# Shaping a nanobody against a Kaiserbacteria carrier domain

Target, a carrier domain-containing protein from Candidatus Kaiserbacteria: MKKTIQQKVLDIIRDLSRSEKKLDDHTLLSVKYLDEGIIDSFTLVEMIATLEQRFGIKFSAGELTSQTFRTLAGVITIVEKNLAEQKK

Starting nanobody: EVQLVESGGGVVQPGGSLRLSCAASGSSFTIRRSAWYRQAPGKQRELVALIFSRGEKVSADSVKGRFTISRVNAKDTVYLQMNSLRPEDTALYYCYMYVRLRGRNIEYWGQGTLVTVSS

Here is the predicted structure of the unmutated complex.
């Protein structure tokens, strides 16, 4: 069974999460994961490296500092954009 | 309580190879993920490689194709195979493990093992 981009991202985050809270997918996608303590600044490095390797992409500095990058829904959008640009 | 013991560091010529190992000891723990980090003088500690409990591996761009993380679950031991070493790989290498112990998630660090690549 093949997983969607969204499910792959959520699996990665649940593996990295420092939070003991169990959040549903909708909530996890929409919250600001750093503000909620799901990913701390140390673990963010692991998250970025994992996403880049899993999807074969490289986030730009502008993407990493963007408001969009502050939620997982936004991260998924940036991943999708990067993958679409590679196919051109 | 979990203790991490790194070994395998040393002095090597450019182009050479080293294998680092990190053995975890303690009772009643489960490793969720393991990693190697490194810190060169005057620089911040940086991720080198990571392995998840499911077996997925991640390497930093600077070491891709040269370094490989692996583990042996029966021994609670994680390895870093370092090939084609360069002077810029010189650093103190730290083992990191994120574990489940007595119902809590706890991180552990080793004391570090020094790798020197000298021409």
């Amino acid at each position: 069974m093949k997983k969607t981009i969204q499910q792959k991202v959520l699996d990665i985050i649940r593996d990295l999460s420092r939070s003991e809270k169990k959040l549903d997918d909708h909530t996890l996608l929409s919250v600001k994961y750093l503000d909620e303590g799901i990913i701390d600044s140390f673990t963010l490095v692991e998250m970025i490296a994992t996403l880049e390797q899993r999807f074969g992409i490289k986030f730009s500095a502008g993407e990493l500092t963007s408001q969009t990058f502050r939620t997982l829904a936004g991260v998924i959008t940036i991943v999708e954009k990067n993958l679409a640009e590679q196919k051109k | 309580e979990v203790q991490l013991v790194e070994s395998g560091g040393g002095v090597v010529q450019p182009g050479g190879s080293l294998r680092l190992s990190c053995a975890a000891s303690g009772s009643s723990f489960t490793i969720r993920r393991s990693a190697w980090y490194r810190q060169a003088p005057g620089k911040q500690r940086e991720l080198v490689a990571l392995i998840f409990s499911r077996g997925e591996k991640v390497s930093a761009d600077s070491v891709k194709g040269r370094f490989t993380i692996s583990r042996v679950n029966a021994k609670d031991t994680v390895y870093l195979q370092m090939n084609s070493l360069r002077p810029e790989d010189t650093a103190l290498y730290y083992c990191y493990m994120y574990v489940r112990l007595r119902g809590r998630n706890i991180e552990y660090w080793g004391q570090g093992t020094l790798v020197t690549v000298s021409s």

The site spans the target's helical residues R14–L16, F42, T43, V45, E46, A49, T50, Q53 and R54, and its loop residues S17–E20, D40 and K58. Numbering is sequential along each chain, rather than by an antibody scheme. The structures and binding effects here, however plausible, are computed and not measured.

Every replacement is made in the nanobody, starting from the best design so far, which is also the basis for comparison.

## Candidate 1

Q: What happens with R32L in CDR1 plus F52Y and S59N in CDR2?

A: The trio comes out behind in the prediction. R32 hydrogen-bonds to the backbone of target R14 and D15, which leucine's side chain cannot do. Y52 gives up packing against target D15 but gains a hydrogen bond to target T50, while N59 keeps the backbone bond to target Q53. Losing arginine is a plausible cause, though not an isolated one.

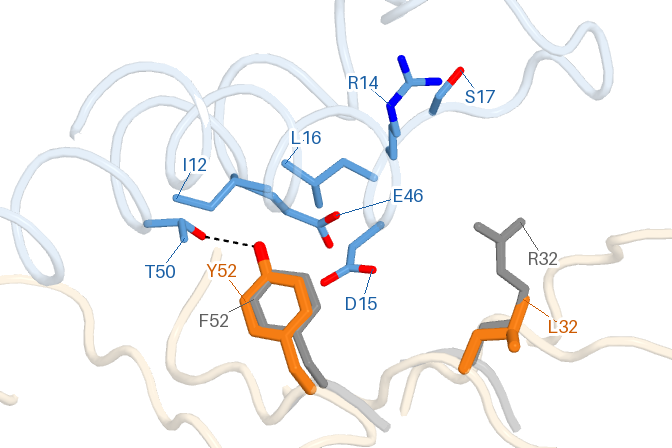
F52Y and R32L near target R14, D15, L16 and T50, with old side chains gray, new ones orange and target residues blue. Dashes in these pictures mark polar contacts in a single prediction; the text counts only contacts that most of the models share.

## Candidate 2

Q: How does L50I in CDR2 fare?

A: It falls behind in the prediction. L50 rests against target E46, and with isoleucine the model finds no reliable placement for the nanobody. Branching closer to the backbone may fit this spot poorly.

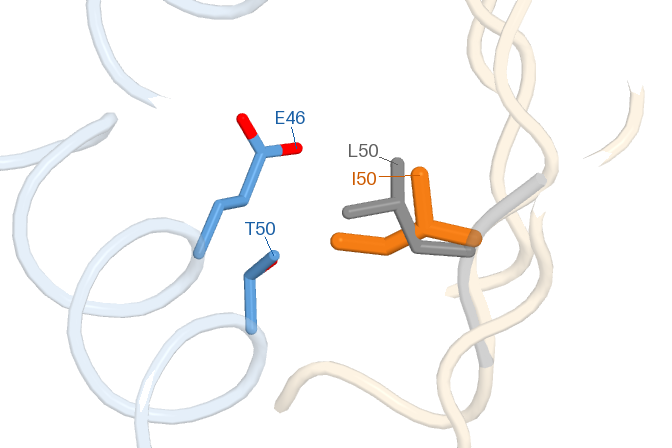
L50I beside target E46 and T50.

## Candidate 3

Q: What about R54K and E56Q in CDR2, with Y98T in CDR3?

A: The prediction puts them far behind. Originally, nanobody R54 forms a salt bridge with target D15, E56 grazes target R54, and Y98 lies against target R18. The new complex is too uncertain to read. Threonine offers much less surface than a ring, but any of the three could contribute.

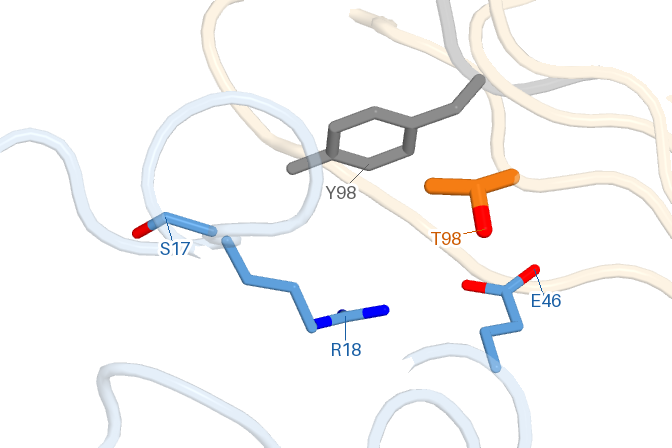
Y98T near target S17, R18 and E46.

## Candidate 4

Q: Where do R54M, S59V and CDR3's E107Q lead?

A: They come out far behind in the prediction, with no dependable binding geometry. Two charges disappear: nanobody R54, paired with target D15, and E107, paired with target R18. S59 bonds to target Q53 through its backbone, which valine could also do in principle. The individual costs cannot be separated.

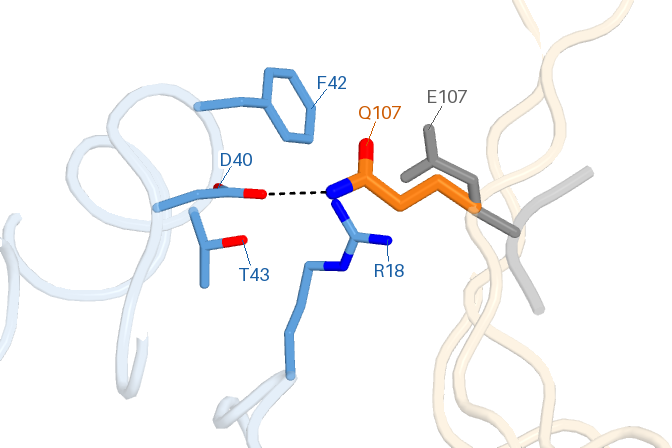
E107Q near target R18, D40 and F42.

## Candidate 5

Q: What does R33Q do in CDR1?

A: This single replacement lands far behind in the prediction. R33 forms a salt bridge with target E46, hydrogen-bonds to target D15's backbone and packs against target L16, despite the like charge of target R18 nearby. Glutamine yields no trustworthy complex, suggesting that a shorter, neutral side chain cannot cover these jobs.

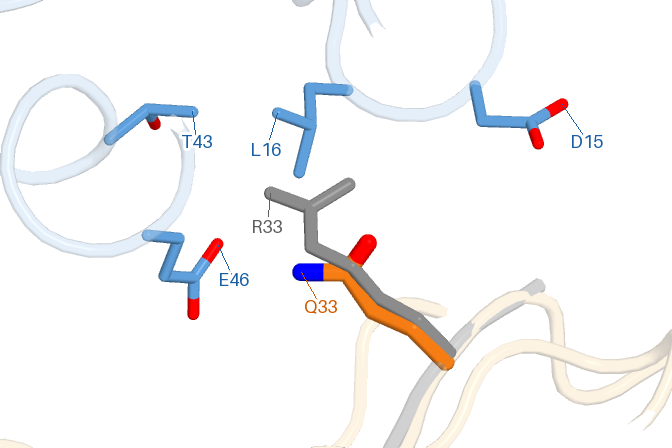
R33Q laid onto the earlier pose, near target D15, L16 and E46.

## Candidate 6

Q: And R33Y?

A: Tyrosine comes out far behind in the prediction too, leaving the placement unresolved. It can pack and donate a hydrogen bond, but its rigid ring has no positive charge for target E46, which may be what matters.

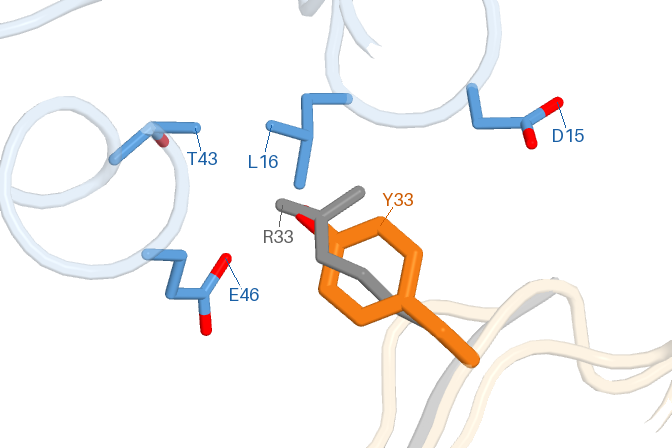
R33Y laid onto the earlier pose, near target D15, L16 and E46.

## Candidate 7

Q: How does K57Q in CDR2 compare?

A: It comes out about level in the prediction and is not kept. Both residues bond to target Q53 through their backbone, which probably explains the tolerance. Elsewhere, nanobody K64 gains a hydrogen bond to target Q53, while R32 loses its bond to target D15 and Y37 its packing against target E46.

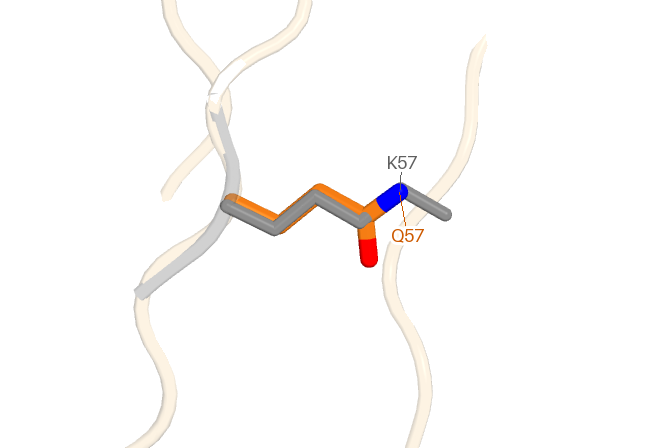
K57Q, with no target residue close enough to be drawn.

## Candidate 8

Q: What is the effect of R33K?

A: The prediction places lysine behind. It keeps the salt bridge to target E46 and bonds to the backbone of target L16 instead of D15, but no longer packs against that leucine. Nanobody Y98 gains a bond to target R18's backbone, while R32 and Y37 lose the same contacts as in candidate 7. Lysine costs less than glutamine or tyrosine, suggesting that charge helps and arginine's broad tip adds something more.

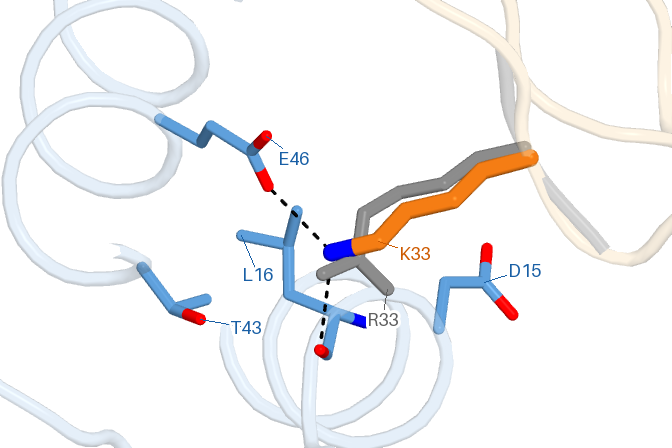
R33K among target D15, L16, T43 and E46.

## Candidate 9

Q: What follows from L50N, E56V and S59L, all in CDR2?

A: Together they come out far behind in the prediction, and no clear arrangement emerges. Polar asparagine replaces the leucine against target E46, valine removes an acid near target R54, and leucine replaces the serine whose backbone meets target Q53. Position 50 is a suspect, given candidate 2, but is not isolated here.

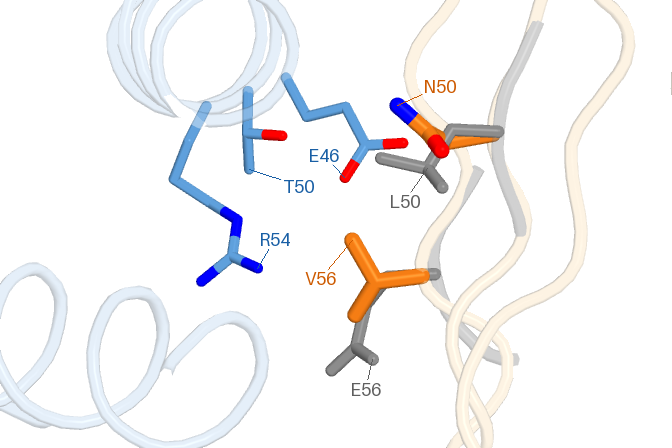
E56V and L50N laid onto the earlier pose, near target E46, T50 and R54.

## Candidate 10

Q: How about R54D, E56R and K57T?

A: This set finishes far behind in the prediction, without a credible docking position. It reverses two charges, putting an acid near target D15 and a base near target R54, so repulsion is a reasonable guess. Threonine could, in principle, still make position 57's backbone bond.

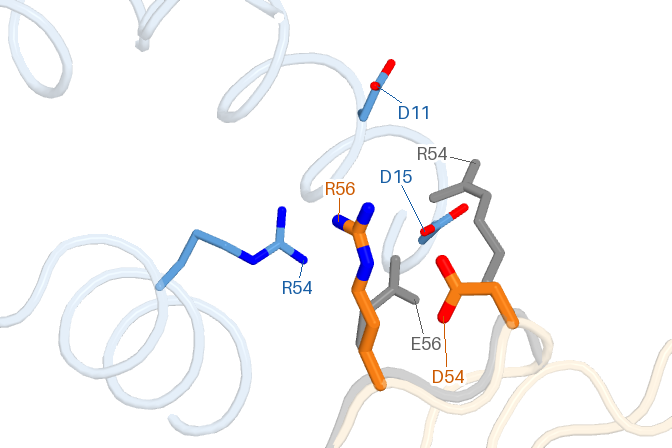
E56R and R54D laid onto the earlier pose, near target D11, D15 and R54.

## Candidate 11

Q: What do R33L, R54K and CDR3's Y96W bring?

A: In the prediction they trail far behind, and their contacts cannot be trusted. Leucine removes the charge facing target E46, while lysine keeps the one facing target D15. Tryptophan enlarges Y96, which packs against target F42 and hydrogen-bonds to target R18. The earlier results at position 33 suggest that R33L could account for much of the drop.

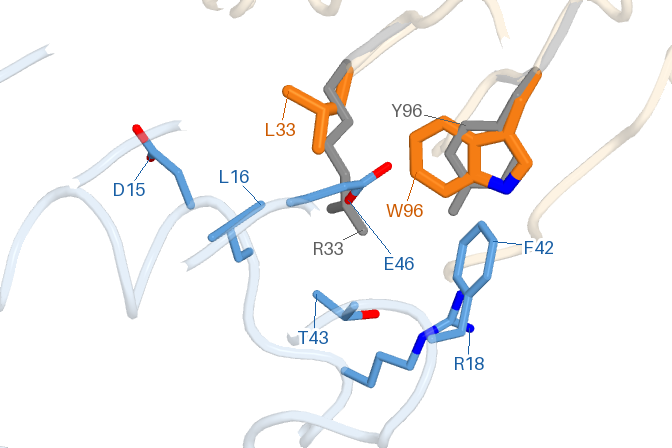
R33L and Y96W laid onto the earlier pose, near target L16, R18, F42 and E46.

## Candidate 12

Q: How do R54T, Y96N and Y98E perform?

A: They come out far behind in the prediction, with no settled complex. Besides the charge facing target D15, the nanobody gives up the rings that lie against target F42 and R18. Glutamate might attract that arginine, but the lost packing may outweigh any such gain.

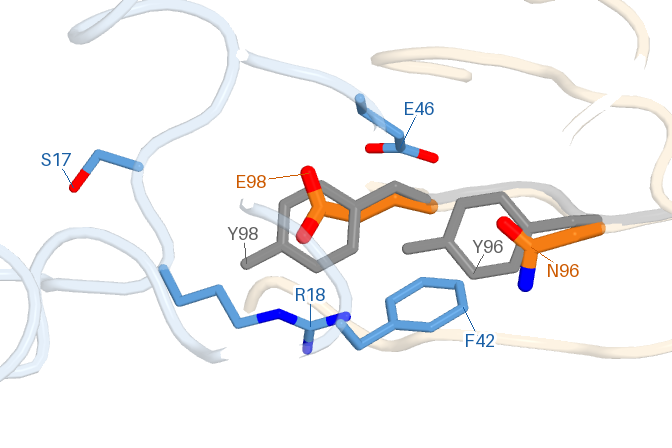
Y98E and Y96N laid onto the earlier pose, near target S17, R18 and F42.

## Candidate 13

Q: What does R32I do by itself?

A: Isoleucine comes out behind in the prediction. Arginine's hydrogen bonds to the backbone of target R14 and D15 give way to a glancing contact with the latter. As with candidate 1, this suggests that the position needs a long hydrogen-bond donor.

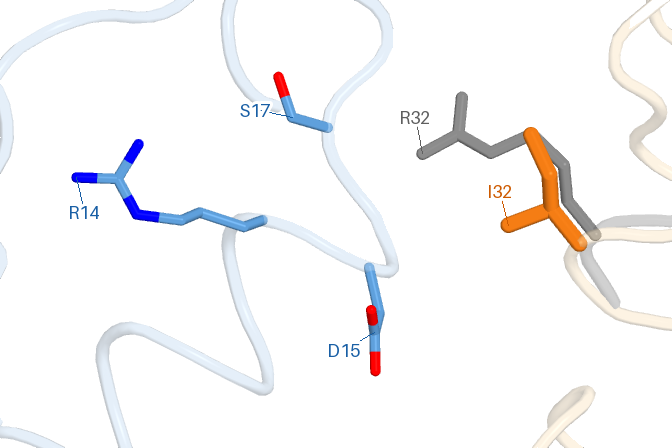
R32I near target R14, D15 and S17.

## Candidate 14

Q: What comes of F52H?

A: It drops behind in the prediction, and the model cannot place it with confidence. F52 packs against target D15, L16 and T50. Histidine's smaller, more polar ring probably suits this partly hydrophobic patch less well.

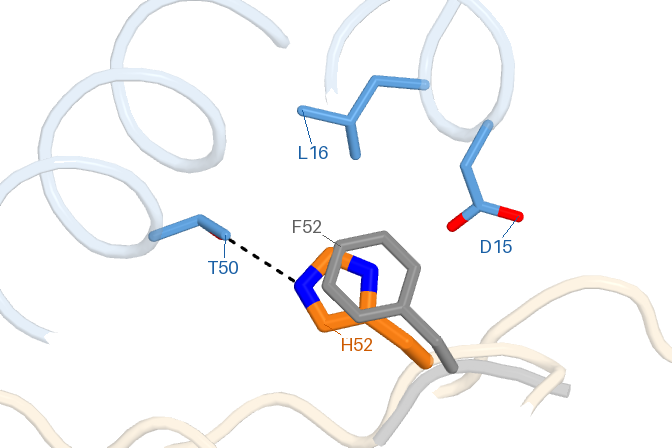
F52H beside target D15, L16 and T50.

## Candidate 15

Q: Where does N105Y in CDR3 land?

A: It lands behind in the prediction. Asparagine's hydrogen bond to target E20 becomes a packing contact, and nanobody R32 loses both of its bonds to the target backbone. The bulky ring may shift the nanobody's seating.

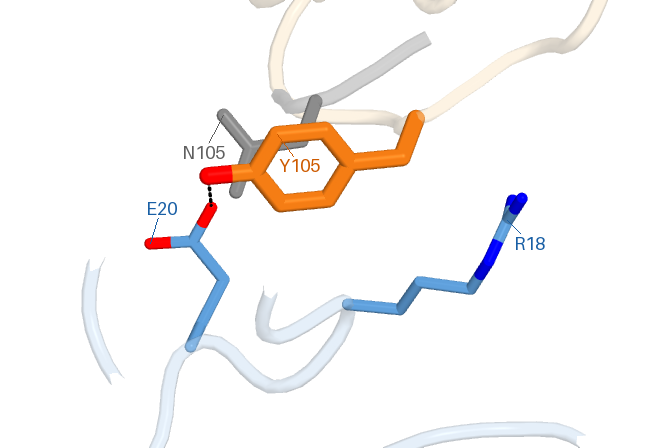
N105Y near target R18 and E20.

## Candidate 16

Q: What happens when L50I joins F52W and R54F?

A: The combination comes out far behind in the prediction, its orientation uncertain. L50I, beside target E46, is already unfavorable alone. Tryptophan may crowd target L16 and T50, and phenylalanine cannot form a salt bridge with target D15, but their shares are unknown.

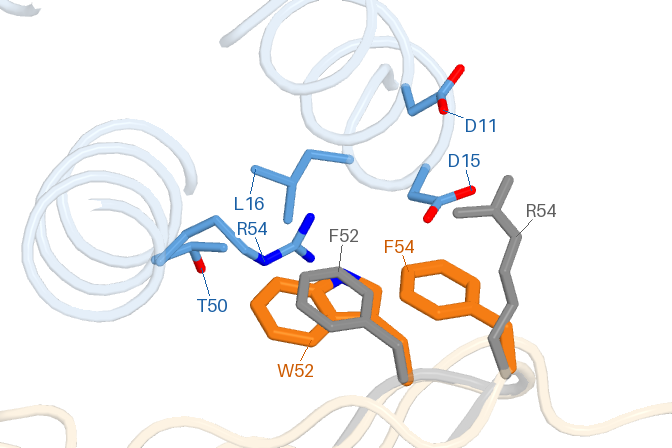
F52W and R54F laid onto the earlier pose, near target D15, L16, T50 and R54.

## Candidate 17

Q: What about R54S, K57T and Y98F?

A: This trio comes out ahead in the prediction and becomes the best design so far. S54 makes no lasting target contact, so the salt bridge to target D15 is evidently dispensable here. T57 keeps the backbone bond to target Q53, and F98 packs against target S17 as well as R18. Nanobody E56 now rests against target R54, while R100 loses its salt bridge to target E20.

Broader ring packing may help, as may removing positive charge near target R54, but no replacement can be credited alone.

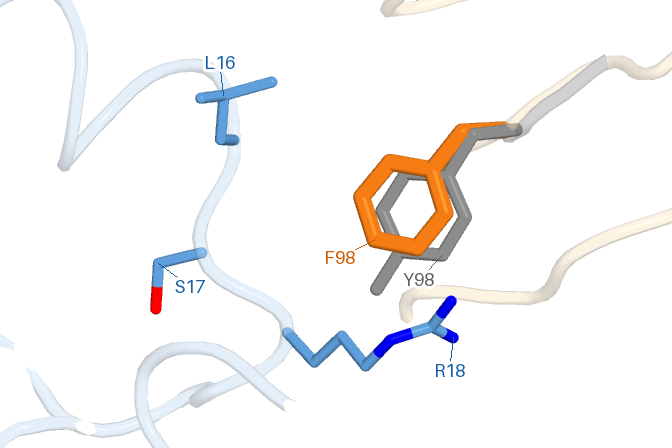
Y98F beside target L16, S17 and R18.

## Candidate 18

Q: On this new background, what does E107D do?

A: The prediction puts it ahead, so it is carried forward with the previous three. Aspartate keeps the salt bridge to target R18, although it sits near the like-charged target D40 and nanobody R33 loses its bond to target D15's backbone. A shorter acid may hold the bridge with less flexibility, but the contacts do not clearly explain the gain.

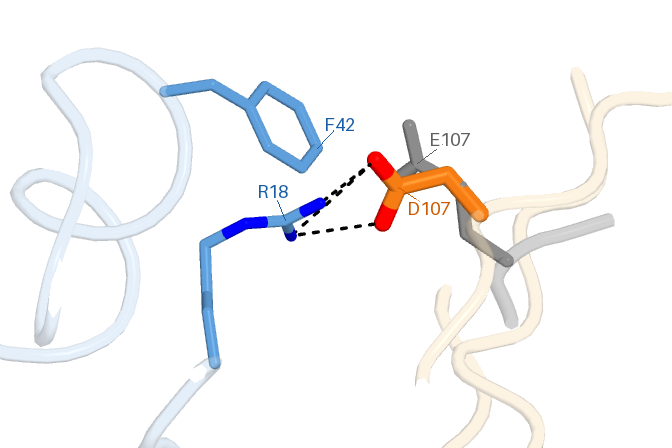
E107D near target R18 and F42.

## Candidate 19

Q: How do R33K and the CDR3 replacements F98V and R100Y fare?

A: They come out far behind in the prediction. K33 keeps the bridge to target E46 but loses arginine's packing and backbone hydrogen bond with target L16. V98 only brushes target R18 and leaves target S17, and Y100 loses a faint contact with target E20. Although nanobody D107 gains packing against target R18, R32 loses all its bonds to the target backbone. Lysine is unfavorable alone, and losing the ring probably adds to the cost.

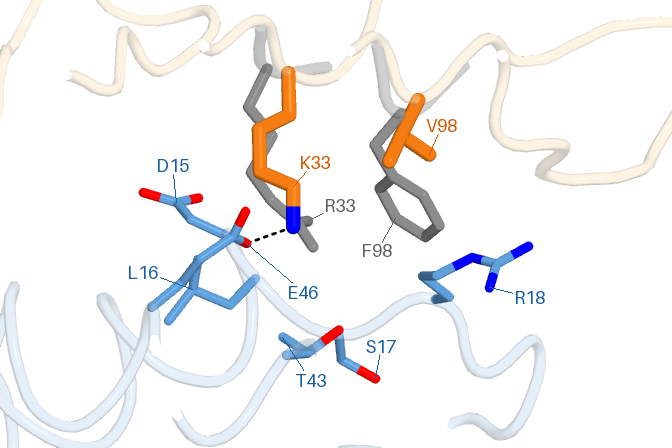
R33K and F98V near target L16, S17, R18 and E46.

## The resulting design

Candidate 18 is the best overall, carrying R54S, K57T, Y98F and E107D. It comes out far ahead of the starting nanobody in the prediction, with a confidently modelled interface.

Final sequence: EVQLVESGGGVVQPGGSLRLSCAASGSSFTIRRSAWYRQAPGKQRELVALIFSSGETVSADSVKGRFTISRVNAKDTVYLQMNSLRPEDTALYYCYMFVRLRGRNIDYWGQGTLVTVSS

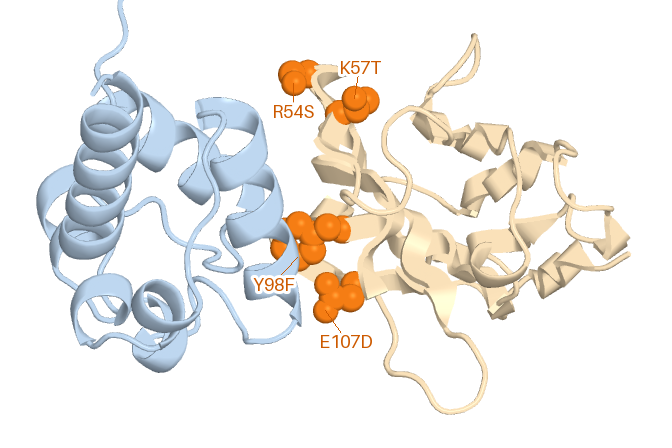
The final complex, with the target pale blue, the nanobody pale orange and side chains that differ from the start as orange spheres.

## What this target wants

The predictions favor two arginines in CDR1. R32 hydrogen-bonds to the backbone of target R14, D15 and S17, while R33 pairs with target E46 and packs against target L16. In CDR2, they favor leucine at 50 against target E46 and phenylalanine at 52 against target D15, L16 and T50.

In CDR3, the preferred pattern surrounds target R18: an aromatic ring at 98, asparagine at 105 bonding to the target loop's backbone, and aspartate at 107 for the salt bridge. Nanobody Y37, Y96 and W109 cover target F42, and E56 and D61 pair with target R54 and K58, though none of these five is tested alone. Positions 57 and 59 reach target Q53 through their backbone. Position 57 tolerates neutral polar side chains, and 54 need not be charged.

The predictions argue against replacing either CDR1 arginine, even with lysine at 33, and against isoleucine at 50, histidine at 52 or tyrosine at 105. Removing the ring at 98 also looks risky, though that evidence comes only from combined replacements.